The starting design is a helical minibinder of 63 residues, modelled against a GIY-YIG catalytic domain-containing protein from Trichocoleus sp. FACHB-591.

Target: MHDRYSALIQPAKLWSRAEVLEHGSSVPKSAGIYAWYFRNVPSAIPTDDCLTCQGLTLLYAGISPSKPAGNRTLKERIRKHLTSNAYGSTLRLSLGCLLGEELGIELRRVGNSGTRLTFSATGEQKLNHWLDSNAFVTWMLHGAPWEVEPELLKTVSFPLNLDHNEHHPFQSKLATLRAEAKARARLLPVVPE

Starting design: QSAAAYREMYALIRAIVRGDDPEDDKAFMRALVRLSGFSESEYYYFYGIFQRAKRRYRRRRRR

A model of the two together, with the target as the first chain:
């Protein structure tokens, strides 16, 4: 296990959704790498090779900014995963698809045009409630996180990552699940946002 | 499948090409074809159309 990623794989603290979103939150407006741990792991996810910390399972990593010219920070990216929708966050898309039956939520075309795919306002709220109890984040600062993301994903198991994760046995299943949910959503009637 | 069903599929493909990238084109198109009531052989036909439409749209966006 690599010491250079200790903040991600042996974190001293894992922050809940409430702690991230509170006024004066400790999440930095800086470049870096973040990782997501989960209490209740969706049953379809293989966890045999997953790291655990404080009884929570490591499932997902991301970076901010995603490219050298980008200016998004850890704070902006982490908050987007916690407060946006399936259109704006692929983590939310994946979790909502995996939790569809458990939470009674479904990916739909929403709004006037039906271009965007979300779980609608009701479904996104159900996912927020699940995240409140189940999702915890950690991070490490890094000036050029795009340079180290591929190595991290090759050396540590992240079942919920697609890009740079083609070696992971769950990668194709997750990609298929998301593709099928999107196809089904495109054939269903548009619903209000 | 009727001529109307084919027209609806072409319209869906054009709309999808302009929108979200499905990440797994084969899985997406297999699901779309199956859910629309088309056969497996028709998957290969529509997959070809989908891939050509993506290339055409990407070229037009650069202009």
């Amino acid at each position: 296990m690599h010491d250079r990623y200790s903040a991600l794989i042996q974190p001293a603290k894992l922050w809940s959704r409430a702690e991230v979103l509170e006024h004066g939150s400790s999440v930095p407006k800086s470049a870096g790498i973040y990782a997501w741990y989960f209490r209740n792991v969706p049953s379809a996810i293989p966890t045999d090779d997953c790291l655990t910390c404080q009884g929570l399972t490591l499932l997902y990593a991301g970076i901010s900014p995603s490219k050298p010219a980008g200016n998004r920070t850890l704070k902006e990216r982490i908050r987007k995963h916690l407060t946006s929708n399936a259109y704006g966050s692929t983590l939310r898309l994946s979790l909502g698809c995996l939790l569809g039956e458990e939470l009674g939520i479904e990916l739909r075309r929403v709004g006037n045009s039906g271009t965007r795919l979300t779980f609608s306002a009701t479904g996104e709220q159900k996912l927020n409630h699940w995240l409140d109890s189940n999702a915890f984040v950690t991070w490490m600062l890094h000036g050029a996180p795009w340079e180290v993301e591929p190595e991290l994903l090759k050396t540590v198991s992240f079942p919920l990552n697609l890009d740079h994760n083609e070696h992971h046995p769950f990668q194709s299943k997750l990609a298929t699940l998301r593709a099928e949910a999107k196809a089904r959503a495109r054939l269903l009637p548009v619903v209000p946002e | 499948q009727s001529a109307a069903a084919y027209r609806e599929m072409y319209a869906l493909i054009r709309a999808i090409v302009r929108g979200d990238d499905p990440e797994d084109d084969k899985a997406f198109m297999r699901a779309l074809v199956r859910l629309s009531g088309f056969s497996e052989s028709e998957y290969y036909y529509f997959y070809g159309i989908f891939q050509r439409a993506k290339r055409r749209y990407r070229r037009r966006r650069r202009r």

The binder's second helix lies against a helical stretch of the target, with Phe28 on target Lys182 and Ala183, Ala31 on Glu180, Leu32 on Ala183 and Leu187, and Leu35 on Ala183, Arg184 and Leu187. From the first helix, Ile16 rests on target Arg186. In the connecting loop, Asp20 meets target Tyr87, Asp21 makes a backbone hydrogen bond to Lys182, and Glu23 touches Leu162 and forms a salt bridge with Arg178.

All structures and binding outcomes here are computed, not measured. Each design is built on the best one so far, called the current lead, and compared with it.

## Design 1: A27M+L32M+R34I

With A27M+L32M+R34I, predicted binding drops sharply. In the binder's second helix, Ala27 grazes target Thr176 and Ala179, Leu32 sits on Ala183 and Leu187, and Arg34 just reaches Glu180. The mutant cannot be placed reliably on the target, so its contacts are unknown and no single mutation can be blamed.

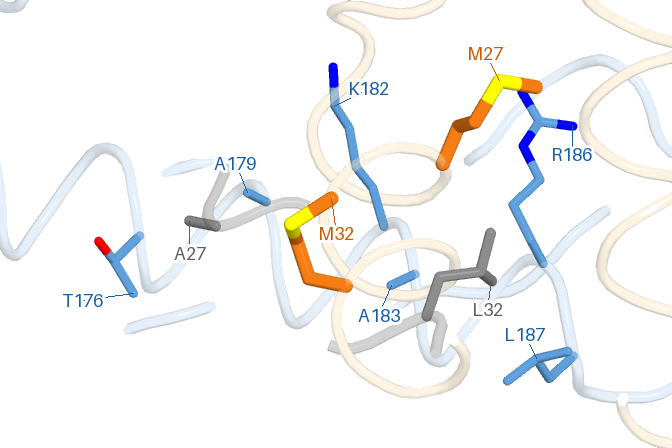
L32M and A27M overlaid on the earlier pose, with old side chains gray, new ones orange and target residues, including Ala179, Ala183 and Leu187, blue. Here and below, any dashes link polar atoms that lie close in one sampled model; the discussion ignores those that don't recur across predictions.

## Design 2: E23R+L32V+L35V

E23R+L32V+L35V seems to diminish predicted affinity greatly, and no dependable complex emerges. Arginine puts a positive charge where Glu23 pairs with target Arg178, while the valines shorten the side chains covering target Ala183 and Leu187. Either change could hurt, so the starting design remains the lead.

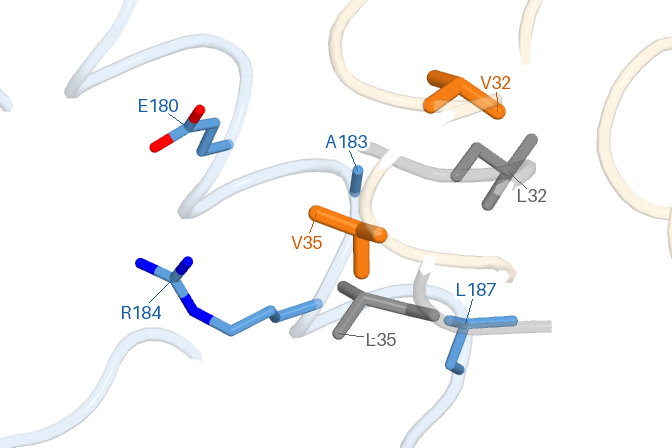
L35V and L32V beside target Glu180, Ala183, Arg184 and Leu187.

## Design 3: Y43F

Judged against the current lead, Y43F confers improved predicted binding. The mutation removes a hydroxyl group in the binder's third helix, where neither tyrosine nor phenylalanine keeps a steady hold on the target. The contacts therefore do not explain the gain. Y43F is carried forward.

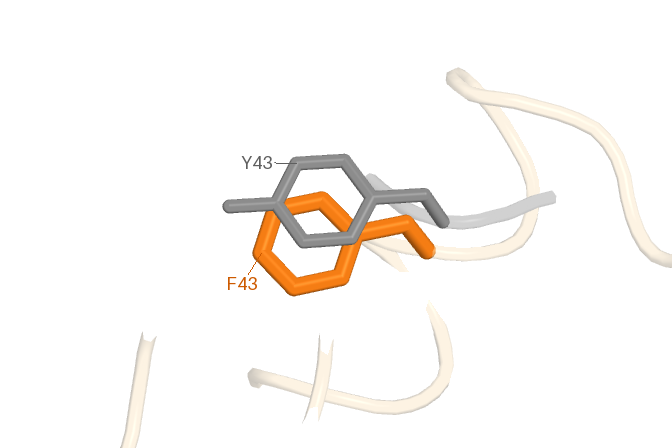
Y43F, with no target residue close enough to be drawn.

## Design 4: A27L

What happens with A27L is that computed binding falls steeply. Binder Ala27 only brushes target Ala179, and with leucine there the binder finds no reliable position. A light contact need not mean spare room: the helices may pass too closely for a larger side chain.

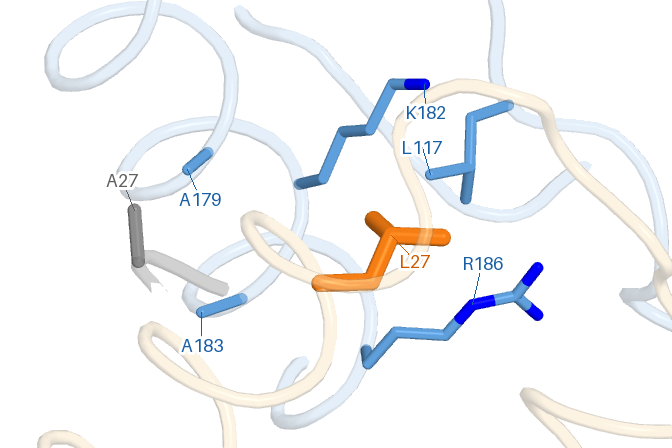
A27L overlaid on the earlier pose, near target Ala179, Lys182 and Ala183.

## Design 5: D20E

D20E seems to leave predicted affinity about intact. In the current lead, loop residue Asp20 skims target Thr115, Leu117 and Arg186, whereas the longer glutamate forms salt bridges with Lys182 and Arg186. Exposed charge pairs compete with water and may add little, which could explain the lack of gain. Asp20 stays.

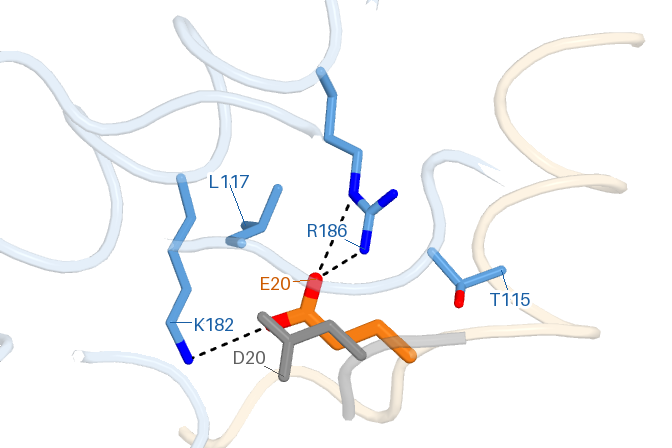
D20E with target Thr115, Leu117, Lys182 and Arg186.

## Design 6: E23K

Relative to the current lead, E23K confers much weaker predicted binding. The binder's loop gives up its salt bridge to target Arg178, and the lysine pairs with target Asp163 instead. Salt bridges are apparently not interchangeable, perhaps because a positive charge sits poorly near Arg178.

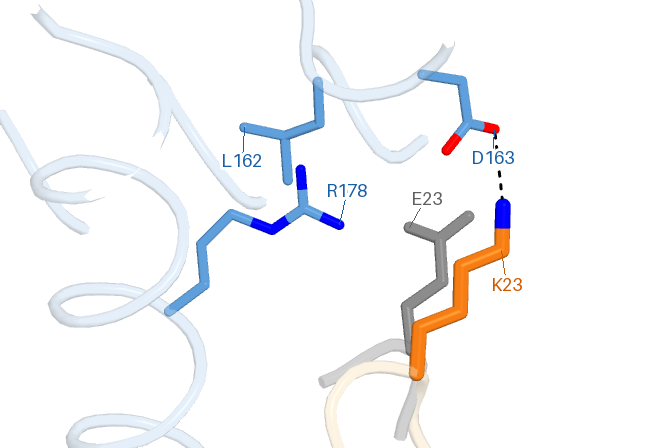
E23K with target Leu162, Asp163 and Arg178.

## Design 7: E23T

With E23T, modelled binding goes down a long way. Threonine, short and neutral, loses the salt bridge to target Arg178 and makes no lasting contact in its place. Since removing the charge is costly even without reversing it, the acidic group itself probably matters.

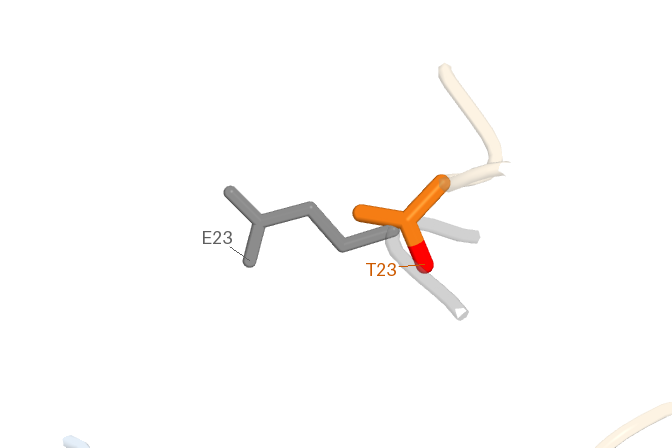
E23T with the earlier binder overlaid on the new pose and no target residue near enough to show.

## Design 8: A27I

A27I appears to cut predicted affinity severely. As with leucine, the light touch of Ala27 on target Ala179 gives way to an uncertain binding mode. Isoleucine is also less suited to helices than alanine, but leucine suits them well, so bulk is the likelier shared cause.

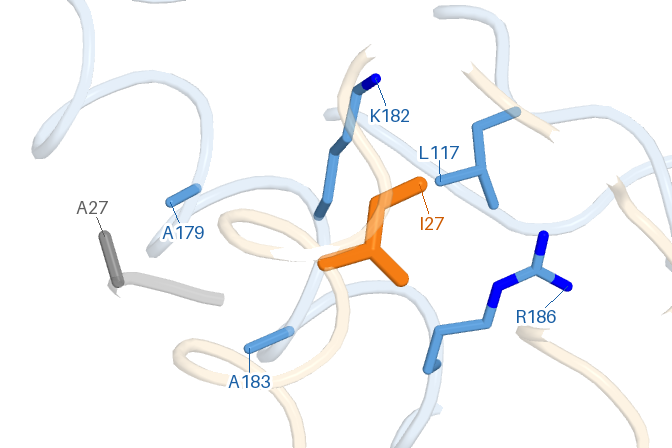
A27I overlaid on the earlier pose, near target Ala179, Lys182 and Ala183.

## Design 9: L12I+E23M+L35W

Judged against the current lead, L12I+E23M+L35W confers far poorer predicted binding, with no trustworthy placement. Leu12, in the first helix, lies at the edge of target Arg186 and Leu187. Methionine removes the acid facing Arg178, and tryptophan puts a large ring where Leu35 meets Ala183, Arg184 and Leu187. Losing the acid might suffice, so this says little about the other mutations.

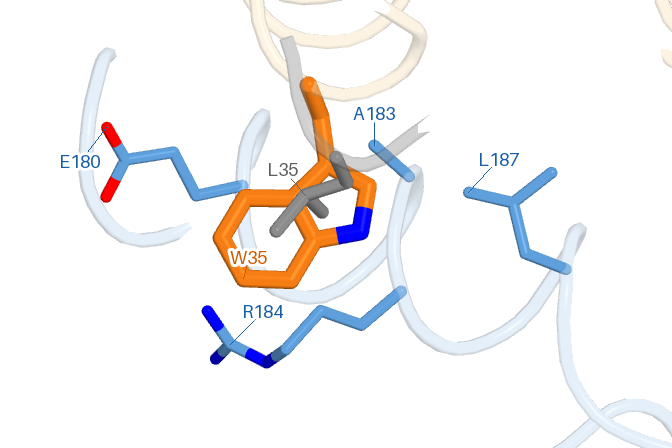
L35W beside target Glu180, Ala183, Arg184 and Leu187.

## Design 10: A31K

What A31K does to predicted binding is lower it drastically. Binder Ala31 rests against target Glu180, so lysine might look like a natural charge partner, yet the mutant settles into no clear complex. The helices probably sit too close here for so long a side chain.

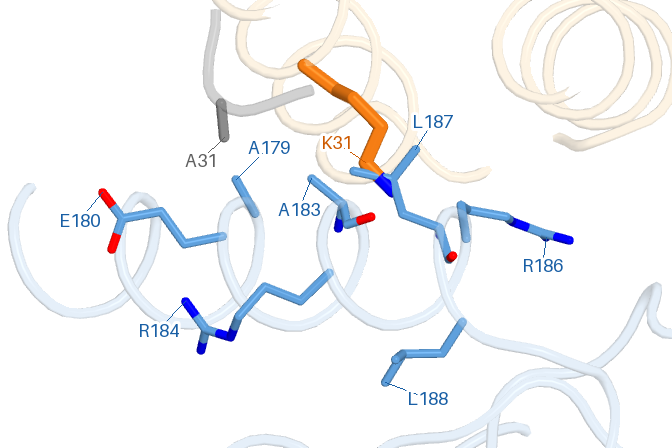
A31K overlaid on the earlier pose, near target Glu180, Ala183 and Arg184.

## Design 11: G19S

G19S seems to weaken computed affinity greatly. Gly19, at the end of the binder's first helix, makes glancing contact with Thr115 in a target loop. With serine, the binder's position becomes uncertain, leaving no contacts to explain why so small an addition costs so much.

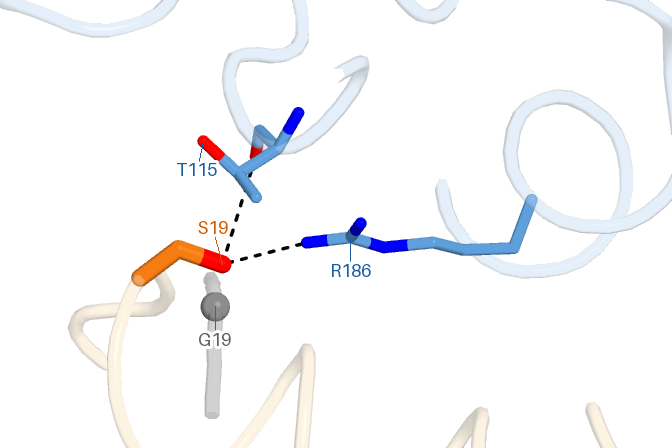
G19S with target Thr115 and Arg186.

## Design 12: G19A

Compared with the current lead, G19A confers stronger predicted binding. Alanine keeps the light contact with target Thr115 and also brushes Arg186, while binder Asp21 gains a salt bridge to Arg186. Alanine favors helices more than glycine or serine does, so it may steady the helix end and position the following loop. G19A joins Y43F in the lead.

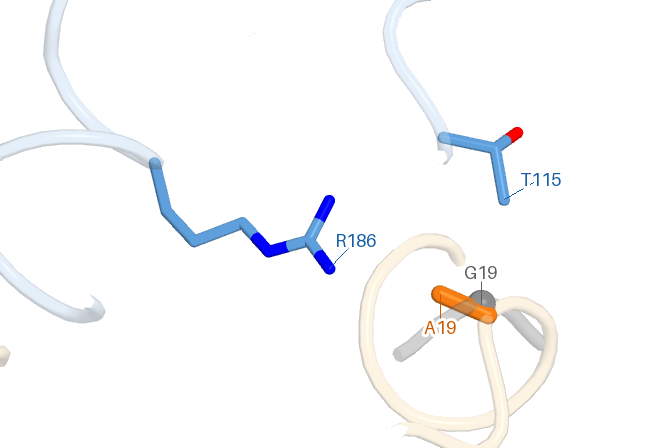
G19A with target Thr115 and Arg186.

## Design 13: A19H

With A19H, predicted binding goes down. Histidine presses more fully against target Thr115 than alanine does, but binder Asp21 loses its salt bridges to Lys182 and Arg186. The ring may displace the loop, buying local contact at a neighbor's expense. Ala19 is kept.

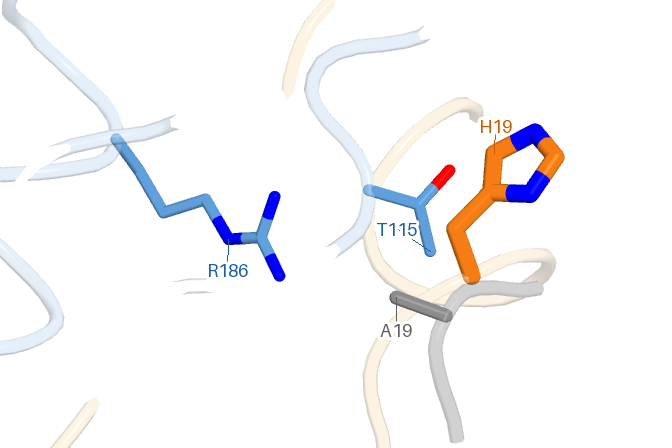
A19H with target Thr115 and Arg186.

## Design 14: A15E+I16A+E23D

A15E+I16A+E23D seems to enhance predicted affinity. In the first helix, Ala15 has no steady partner, whereas Glu15 lies against target Arg109 and forms salt bridges with it and Arg186. Shrinking Ile16 to alanine gives up its contact with Arg186. Asp23 keeps the salt bridges that Glu23 makes to Arg178 and Lys182 in the current lead, though it no longer packs against Lys182, and binder Asp21 loses its bridge to Arg186.

An added acid among target arginines is a plausible source of the gain, but this design cannot separate the mutations. All three are carried forward.

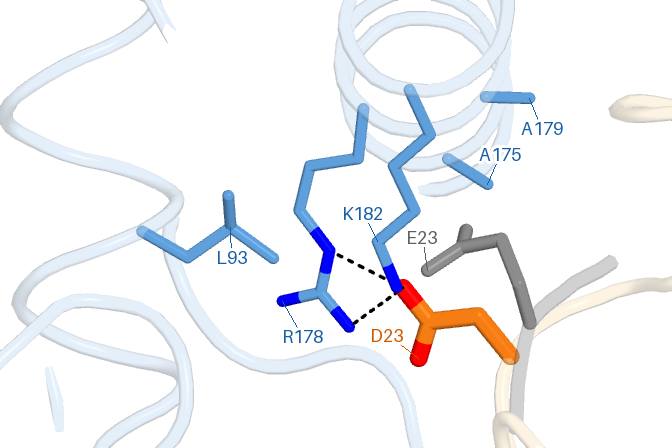
E23D with target Arg178, Ala179 and Lys182.

## Design 15: L32M

Judged against the current lead, L32M confers greatly diminished predicted binding. Leu32 covers target Ala183 and Leu187, and with methionine the complex is no longer well defined. Both side chains are hydrophobic, so the branched shape of leucine probably fits this patch better than a flexible, unbranched chain.

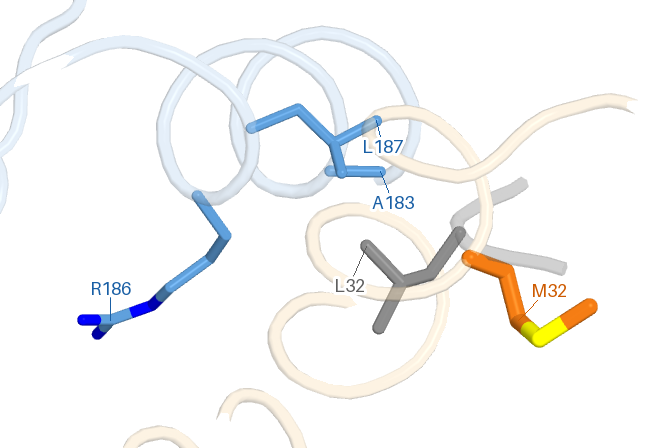
L32M overlaid on the earlier pose, beside target Ala183, Arg186 and Leu187.

## Design 16: D21R+F28A+L35F

With D21R+F28A+L35F, expected binding falls sharply and no convincing arrangement remains. Arginine reverses the charge that pairs with target Lys182. Alanine removes the ring lying across Lys182, Ala183 and Arg186, and phenylalanine enlarges the side chain against Ala183, Arg184 and Leu187. Each is a plausible liability, but their shares are unknown.

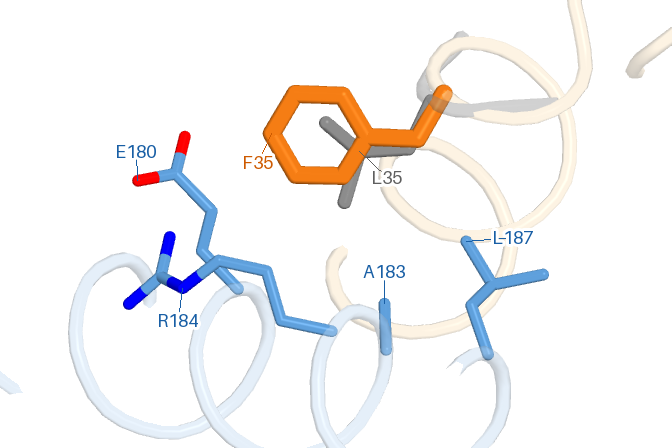
L35F overlaid on the earlier pose, beside target Ala183, Arg184 and Leu187.

## Design 17: E15S

E15S appears to diminish predicted affinity. Serine still hydrogen-bonds to target Arg109 and Arg186, but lacks the salt bridges of glutamate and its packing against Arg109. Because this mutation stands alone, it supports a real contribution from Glu15, probably through charge and reach. The lead keeps Glu15.

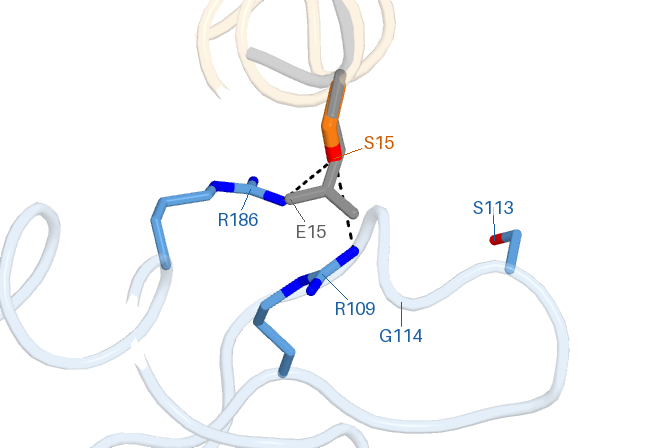
E15S with target Arg109, Ser113, Gly114 and Arg186.

## What the predictions favor

The best design overall is Design 14, which carries A15E+I16A+G19A+E23D+Y43F. It has a confidently modelled interface and is predicted to bind far better than the starting design.

Final design: QSAAAYREMYALIREAVRADDPDDDKAFMRALVRLSGFSESEFYYFYGIFQRAKRRYRRRRRR

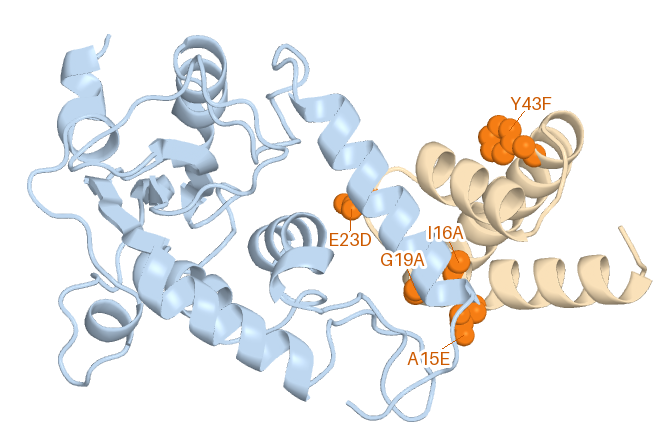
The whole final complex, with the target pale blue, the binder pale orange and side chains that differ from the start as orange spheres.

The predictions favor a close hydrophobic fit on the target helix around Ala183 and Leu187, supplied by binder Phe28, Leu32 and Leu35, with Leu12 alongside on Arg186. Even methionine is a poor substitute for Leu32. Phe28 and Leu35 are changed only in combinations, so their exact requirements are less certain.

Around that patch, the target's basic residues call for acids on the binder: Glu15 for Arg109 and Arg186, Asp21 for Lys182, and an acid at position 23 for Arg178 and Lys182. Binder Arg34 supplies the opposite charge for target Glu180. A further charge pair does not guarantee a predicted gain, as D20E shows.

Alanine is the favored residue among those tried at binder positions 19, 27 and 31, and Phe43 helps for reasons the contacts leave open. The models argue against bulk at 27 or 31, serine or histidine at 19, and loss of the negative charge at 15 or 23.